Student: The target is transmembrane protein 256: MARVTPPLPGPEWSARPSVAASGSQSEPPRWAGAVYKRRLAAGGWPVGGAMAGGVFTRVAGLSGALAVGLGAYGAHGFRRSDRDDYLKELFETANKYHFLHSLALLGVPLCRKPLLAGSLLTSGMVMFCGAFYYQAVTGDPVFTKAAPFGGTILIVGWAAMAL

The starting nanobody, numbered sequentially along its chain, is: EVQLVESGGGLVQPGGSLRLSCAASGFTLDYRYHIGWVRRAPGKGEELVARINPKYGTTYYADSVKGRFTISADISKNTAYLQMNSLRVEDTAVYYCARAELYLGRIRPFDIWGQGTLVTVSS

In silico complex, binder last:
């Protein structure tokens, strides 16, 4: 026989909006509390959804670390080189966008469509920043025609975060 | 045949203006090259006066000419220009147009030189 004794006033911690929302004694059945706690402990992001969004957090971490390293090279090596000033500014612009979109990827797991937003932001960032880094380092603008497309993909990726 | 041909030199009074032209042939002005003007006055060494990347538009000017000289390029005419304003007697020199390659983003030494054009600033 279940021992149902509500000896105490229910705490405000009633974490059972699905079960205890209407209880006047603030104490649900003991099994409901266990189900609710188990649901809350497991009720974070679903494992599948968290893994899909979590990929972009890992991408953001790696990309951010790379952006720091390239920024250090830019400030201490590349800026002091005998390169054309246009290429120096191009490197700095690429590095700025690289940082900003690495940070944007941290927000992707919070989106309604994290795979869409993350994929657009990542591919747009690679296309835009990659084209400018390549031109800055080599002087060859062969990929720079891709930069407008990369920029457009980034705009769409930001918009996808709002959907 | 890769070459540079200067024109527009001559005699001018102090405070006057002159426009030098540098016509390129055998190659096209684009991002791969810088065009520069180097002058040599009697009894002095060579001085880089100005340099431009025709595509990027980035420029360099010697301190002695800043605010008085303007370098430009017209890719469609394959020609670079040096507008010299407020000329002084000390600007009297032979002016050479020269090309420098941009190799792997780095500015190489001048590899192609014109024949030079004399600019004389005298009362």
């Amino acid at each position: 026989m279940a021992r149902v004794t509500p000896p105490l006033p229910g705490p405000e911690w009633s974490a059972r909006p699905s079960v205890a929302a209407s209880g006047s004694q603030s104490e649900p059945p003991r099994w409901a509390g266990a189900v609710y706690k188990r649901r809350l402990a497991a009720g974070g992001w679903p494992v599948g959804g968290a893994m899909a969004g979590g990929v972009f957090t890992r991408v953001a971490g790696l990309s951010g670390a790379l952006a720091v390293g390239l920024g250090a090279y830019g400030a201490h090596g590349f800026r002091r080189s005998d390169r054309d000033d246009y290429l120096k500014e191009l490197f700095e612009t690429a590095n700025k966008y690289h940082f900003l979109h690495s940070l944007a990827l941290l927000g992707v797991p919070l989106c309604r469509k994290p795979l869409l937003a993350g994929s657009l932001l990542t591919s747009g960032m690679v296309m835009f920043c990659g084209a400018f880094y390549y031109q800055a380092v080599t002087g060859d603008p062969v990929f720079t025609k891709a930069a407008p497309f990369g920029g457009t993909i980034l705009i769409v990726g930001w918009a996808a975060m709002a959907l | 045949e890769v070459q540079l041909v200067e024109s527009g030199g001559g005699l001018v009074q102090p405070g006057g203006s002159l426009r030098l032209s540098c016509a390129a042939s055998g190659f096209t002005l684009d991002y791969r090259y810088h065009i520069g003007w180097v002058r040599r006055a009697p009894g002095k060494g060579e001085e880089l006066v100005a340099r431009i990347n025709p595509k990027y538009g980035t420029t360099y000017y010697a301190d002695s000419v800043k605010g008085r000289f303007t370098i430009s390029a017209d890719i469609s005419k394959n020609t670079a220009y040096l507008q010299m304003n407020s000329l002084r007697v000390e600007d009297t020199a032979v002016y050479y147009c020269a090309r420098a390659e941009l190799y792997l983003g780095r500015i190489r030494p001048f590899d192609i030189w014109g024949q030079g054009t004399l600019v004389t600033v005298s009362s």

Tutor: Every structure and outcome here is computed, and none has been measured experimentally.

Student: The first trial changes the binder's histidine 34 to tyrosine and arginine 106 to lysine. His34 hydrogen-bonds to target Asp84, while Arg106 lies against target Asp82 and Arg83, forming a salt bridge with Asp82. Would you expect a looser hold?

Tutor: No, the predicted hold is about the same, so the start remains the working design. Tyr34 keeps the hydrogen bond. Lys106 keeps the packing without the salt bridge, suggesting that the bridge is dispensable here.

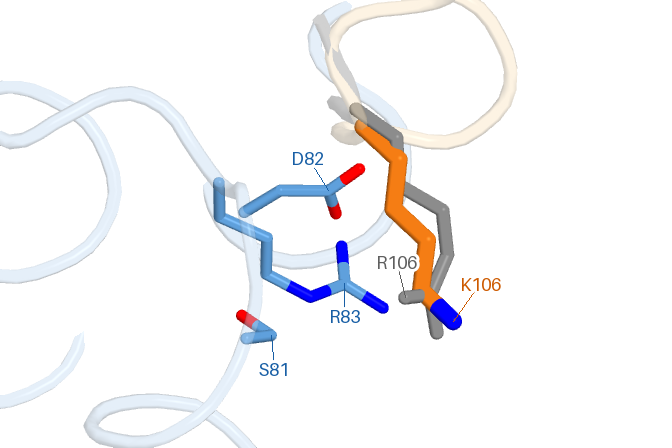
Arginine 106 to lysine beside target Asp82 and Arg83, with the old side chain gray, the new one orange and target residues blue. Each close-up shows one of several predicted models, with close polar atoms joined by dashes; a bond that most other predictions lack is treated as absent in the text.

Student: Is binding gained or reduced with arginine 106 to glutamine, at that same CDR3 position?

Tutor: Reduced, in the prediction, with no reliable placement on the target. Since lysine is tolerated, a positive charge near target Asp82 may matter.

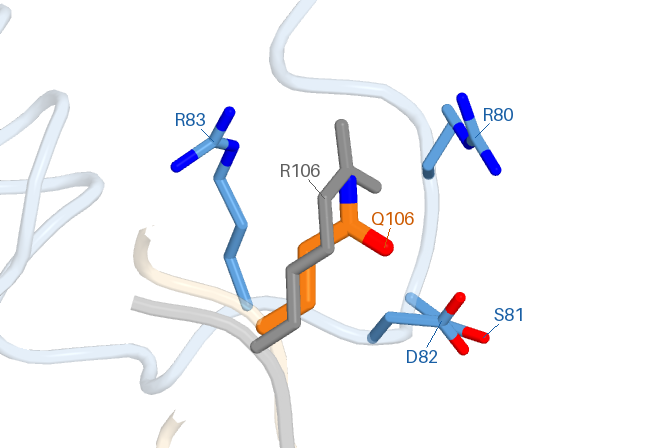
Arginine 106 to glutamine near target Asp82 and Arg83.

Student: Binder Tyr31, in CDR1, rests on the target's Gly139, Asp140 and Pro141 loop, while Leu104, in CDR3, only grazes the target. Are tyrosine 31 to asparagine and leucine 104 to phenylalanine bad news?

Tutor: Yes, predicted binding suffers, and the binding geometry is uncertain. Losing the ring at 31 could cost packing, but either mutation might be responsible.

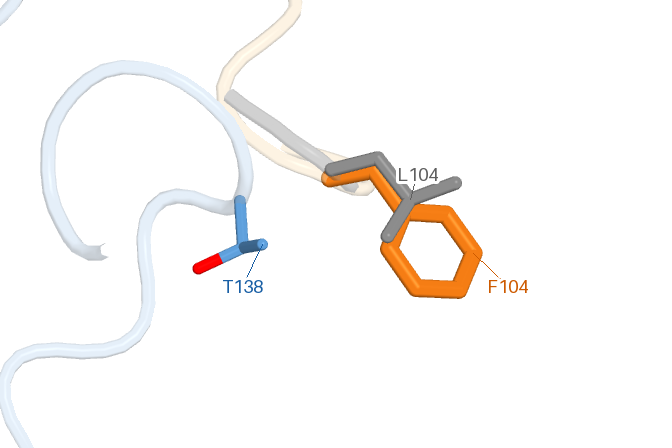
Leucine 104 to phenylalanine beside target Thr138.

Student: Binder Gly105 shares a backbone hydrogen bond with target Thr138. Is a variant with glycine 105 to lysine and arginine 106 to lysine predicted to bind more strongly?

Tutor: No, it is predicted to bind far more weakly, with no dependable fit. Lys106 is tolerated in the first trial, so suspicion falls on Lys105, perhaps too long and positive beside target Arg83.

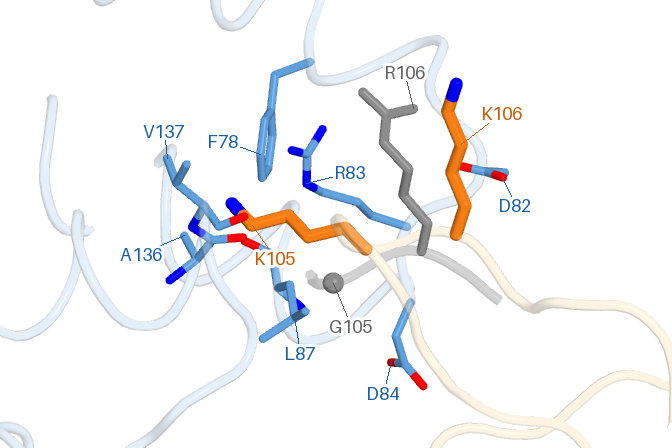
Glycine 105 to lysine and arginine 106 to lysine, overlaid on the earlier pose near target Asp82, Arg83 and Val137.

Student: In CDR2, Tyr56 packs against target Tyr86 and Leu87 and hydrogen-bonds to Gln135. Would you keep tyrosine 56 to histidine or drop it?

Tutor: Either way; predicted binding hardly shifts, and the working design stays. His56 still touches target Tyr86 and bonds to Asp84, which binder Thr58 releases. New CDR3 contacts with target Arg83 and Leu87 may offset the losses.

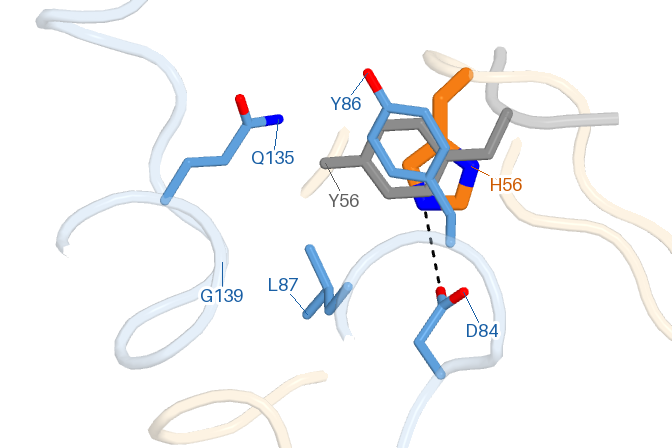
Tyrosine 56 to histidine among target Asp84, Tyr86, Leu87 and Gln135.

Student: Would you expect tyrosine 31 to serine, facing the target's Pro141 loop, to loosen the hold?

Tutor: Yes, the modelled hold loosens, leaving no clear arrangement. This lone mutation suggests that the loop needs a broad side chain to rest against.

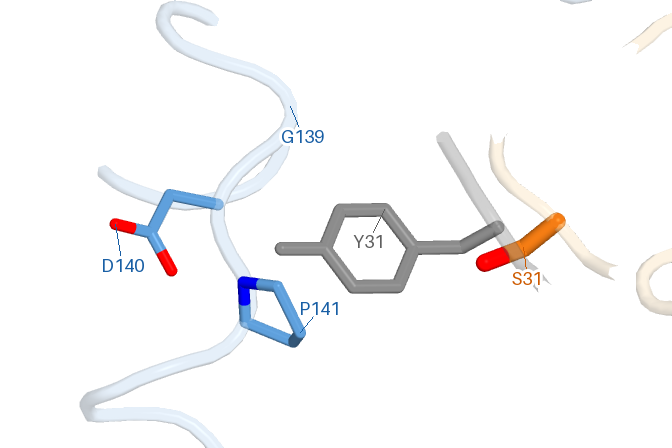
Tyrosine 31 to serine beside target Gly139, Asp140 and Pro141.

Student: Asn53, in CDR2, just brushes target Asp84. Is binding gained or reduced with asparagine 53 to lysine?

Tutor: Sharply reduced, by prediction, and the binder cannot be placed with confidence. An opposite charge looks attractive beside Asp84, but lysine may not fit the space.

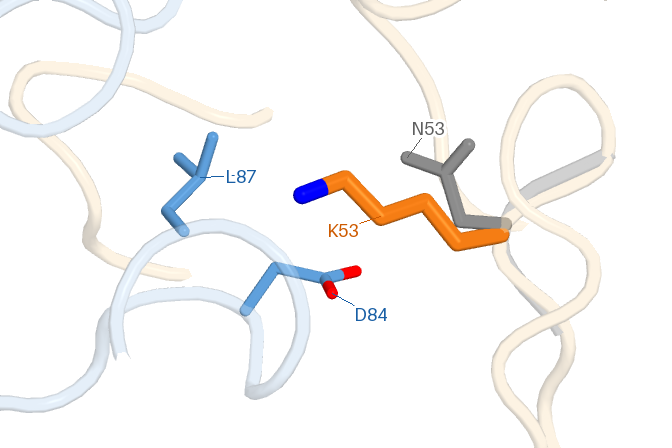
Asparagine 53 to lysine, overlaid on the earlier pose near target Asp84 and Leu87.

Student: Take histidine 34 to lysine with glycine 105 to aspartate, changing the partners of target Asp84 and Thr138. Is that bad news?

Tutor: Yes, computed binding suffers badly, with no trustworthy contacts to inspect. Position 34 may need a ring, or 105 may reject charge; this pair cannot separate the two.

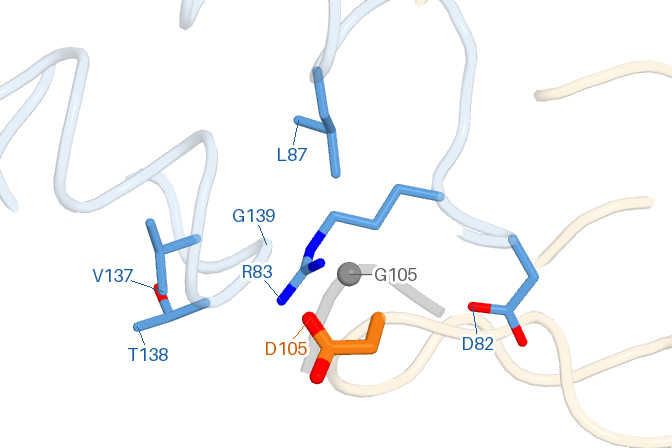
Glycine 105 to aspartate, overlaid on the earlier pose near target Arg83, Val137 and Thr138.

Student: Tyrosine 56 to valine with glycine 105 to tryptophan alters the residues meeting target Tyr86 and Thr138. Is stronger binding predicted?

Tutor: No, weaker binding is predicted, without a settled pose. Valine may fall short of the target's helix, and tryptophan may crowd its neighbors.

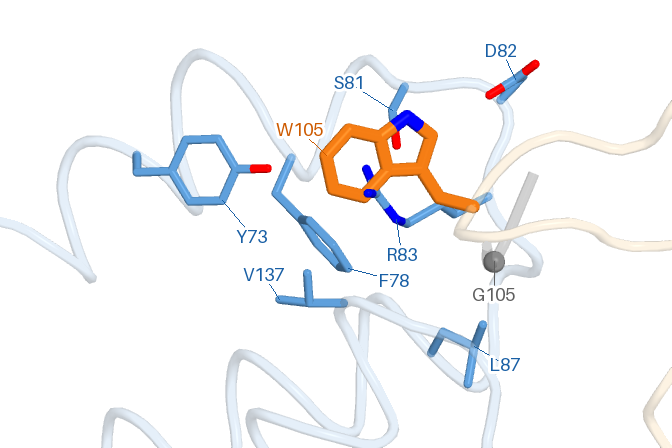
Glycine 105 to tryptophan, overlaid on the earlier pose near target Phe78, Arg83 and Val137.

Student: Binder His34 bonds to target Asp84, and binder Leu102 lightly touches Asp84 and Leu87. Would you keep histidine 34 to tyrosine with leucine 102 to glycine?

Tutor: Either way; expected binding is similar, so neither is carried forward. Tyr34 holds Asp84, while Gly102 makes no lasting contact. CDR3 backbone bonds move from target Asp82 and Thr138 to Arg83 and Asp84, and binder Tyr56 loses its bond to Gln135 but meets Asp84. The exchanges may roughly cancel.

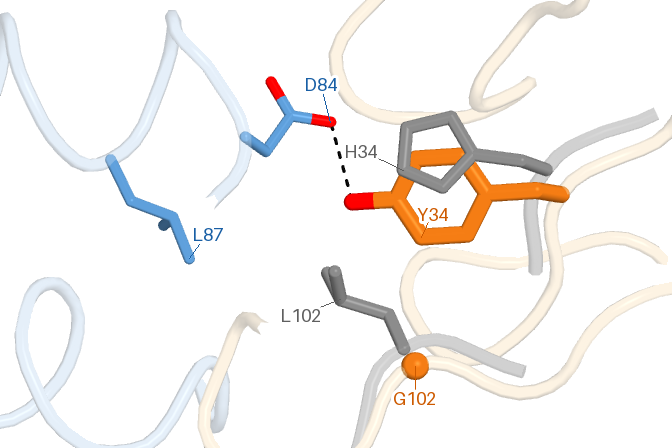
Histidine 34 to tyrosine and leucine 102 to glycine near target Asp84 and Leu87.

Student: Would tyrosine 56 to aspartate, against target Tyr86, and arginine 106 to lysine, against target Asp82, loosen the hold?

Tutor: Yes, the predicted hold loosens greatly, and no convincing pose emerges. Asp56 is the likelier cause, removing a ring and bringing negative charge near target Asp84.

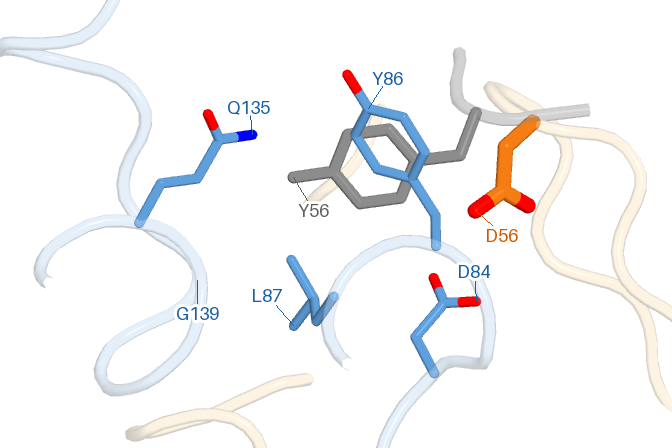
Tyrosine 56 to aspartate near target Asp84, Tyr86 and Gln135.

Student: Is binding gained or reduced with asparagine 53 to glutamine, where the binder skims target Asp84?

Tutor: Gained, in the prediction, so Gln53 enters the working design. It too only skims Asp84. Binder Ile107 now packs there, while Thr58 stops doing so and Tyr56 leaves target Leu87. These contacts do not clearly explain the gain.

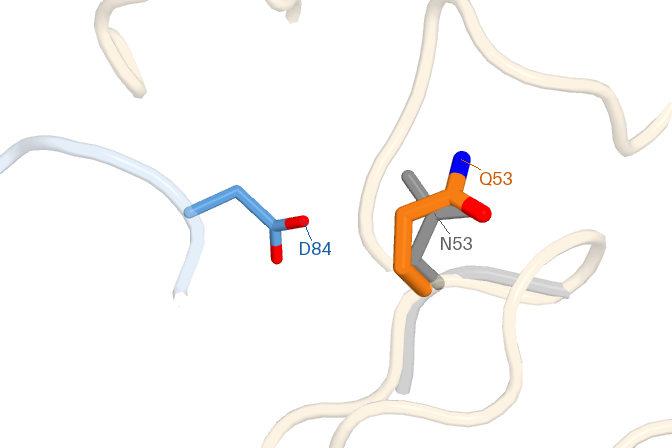
Asparagine 53 to glutamine beside target Asp84.

Student: Binder Ile107 pairs backbones with target Asp82 and leans on Arg83 and Asp84. Is isoleucine 107 to asparagine, together with glutamine 53 to lysine near Asp84, bad news?

Tutor: Yes, predicted binding falls steeply and the placement is unresolved. Lys53 is damaging alone, so the effect of Asn107 remains unclear.

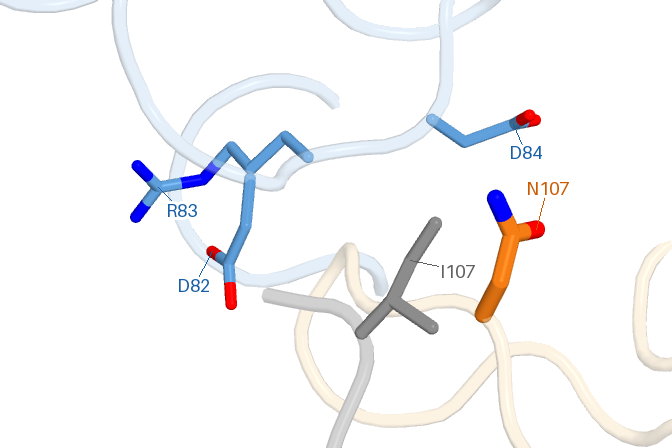
Isoleucine 107 to asparagine beside target Asp82, Arg83 and Asp84.

Student: Binder Tyr31 now touches target Gly139 and Pro141, and Gly105 still bonds to target Thr138. Is a variant with tyrosine 31 to tryptophan and glycine 105 to asparagine predicted to bind more strongly?

Tutor: Yes, far more strongly in the model, and both join the working design. Trp31 covers target Gly139, Asp140 and Pro141. Asn105 hydrogen-bonds to target Arg83 and the backbones of Ala136 and Val137, also packing against Val137. The pose shifts, binder Leu104 meets target Thr138, and Arg106 loses its salt bridge. The broader ring and the compact, neutral amide may both contribute.

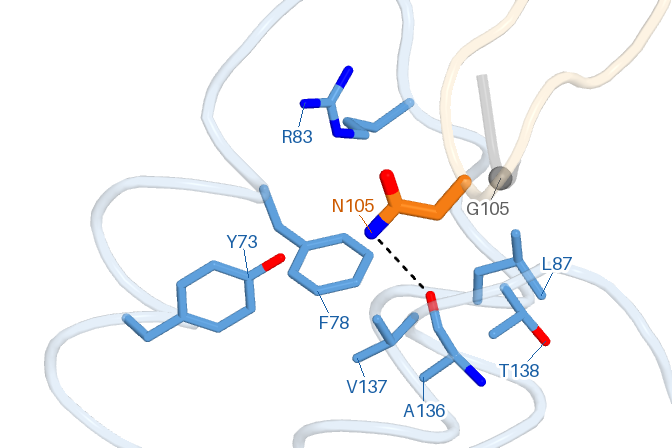
Glycine 105 to asparagine among target Arg83, Ala136, Val137 and Thr138.

Student: Binder Gln53 now presses on target Asp84, while binder Lys55 has no consistent contact. Would you keep glutamine 53 to asparagine with lysine 55 to tyrosine?

Tutor: Drop it; predicted binding suffers. Tyr55 reaches target Pro141 and binder Tyr56 gains contacts, though Leu102 leaves target Gly139. The contacts offer no clear explanation, but the result fits the earlier preference for glutamine at 53.

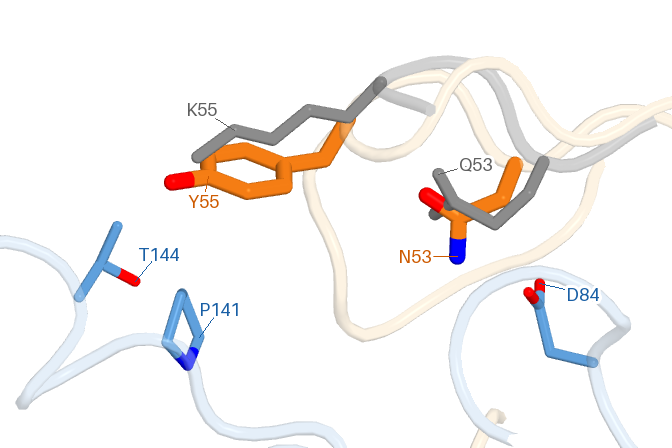
Glutamine 53 to asparagine and lysine 55 to tyrosine near target Asp84 and Pro141.

Student: Binder His34 and Thr58 both hydrogen-bond to target Asp84, and Thr58 also touches target Asp85 and Tyr86. Would histidine 34 to tyrosine with threonine 58 to serine loosen the hold?

Tutor: No, the predicted hold tightens, and both are carried forward. Both bonds to Asp84 persist, while Ser58 gives up threonine's packing. Tyr34 appears in earlier neutral pairs, hinting at serine or the changed surroundings, but neither mutation is isolated.

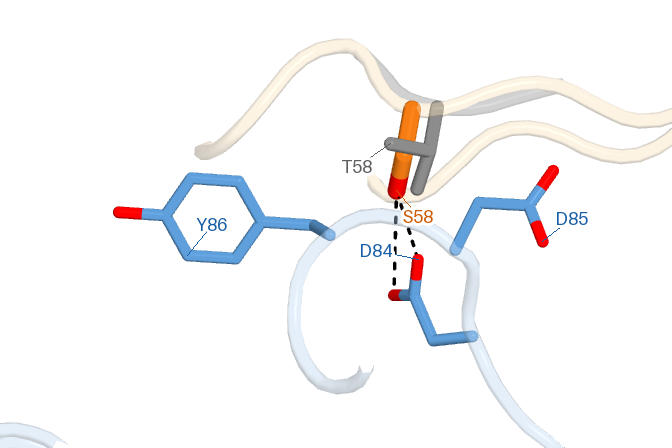
Threonine 58 to serine beside target Asp84, Asp85 and Tyr86.

Student: Which design ranks best overall?

Tutor: The one with Trp31, Tyr34, Gln53, Ser58 and Asn105. It ranks far above the start, with a moderately confident predicted interface: EVQLVESGGGLVQPGGSLRLSCAASGFTLDWRYYIGWVRRAPGKGEELVARIQPKYGSTYYADSVKGRFTISADISKNTAYLQMNSLRVEDTAVYYCARAELYLNRIRPFDIWGQGTLVTVSS

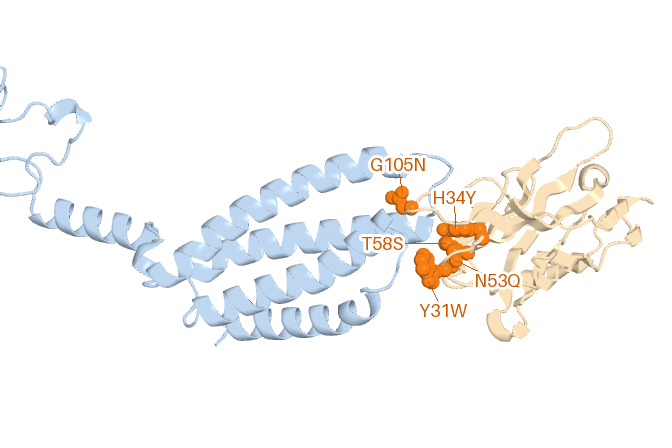
The whole final complex, with the target pale blue, the binder pale orange and side chains differing from the start as orange spheres.

Student: What does this target want from a binder?

Tutor: The predictions favor a large aromatic at binder position 31 against the target's Pro141 loop, and hydrogen-bond donors at 34 and 58 around target Asp84, with glutamine nearby at 53. They favor a polar ring at 56 against target Tyr86. In CDR3, the best arrangement has a compact, neutral amide at 105 beside target Ala136 and Val137, a positive side chain at 106 near target Asp82, and the backbone of 107 bonded to that same aspartate.

They disfavor lysine at 53, small polar residues at 31 and glutamine at 106. Valine or aspartate at 56, and charged or very bulky residues at 105, also look worth avoiding, although that evidence comes only from paired mutations.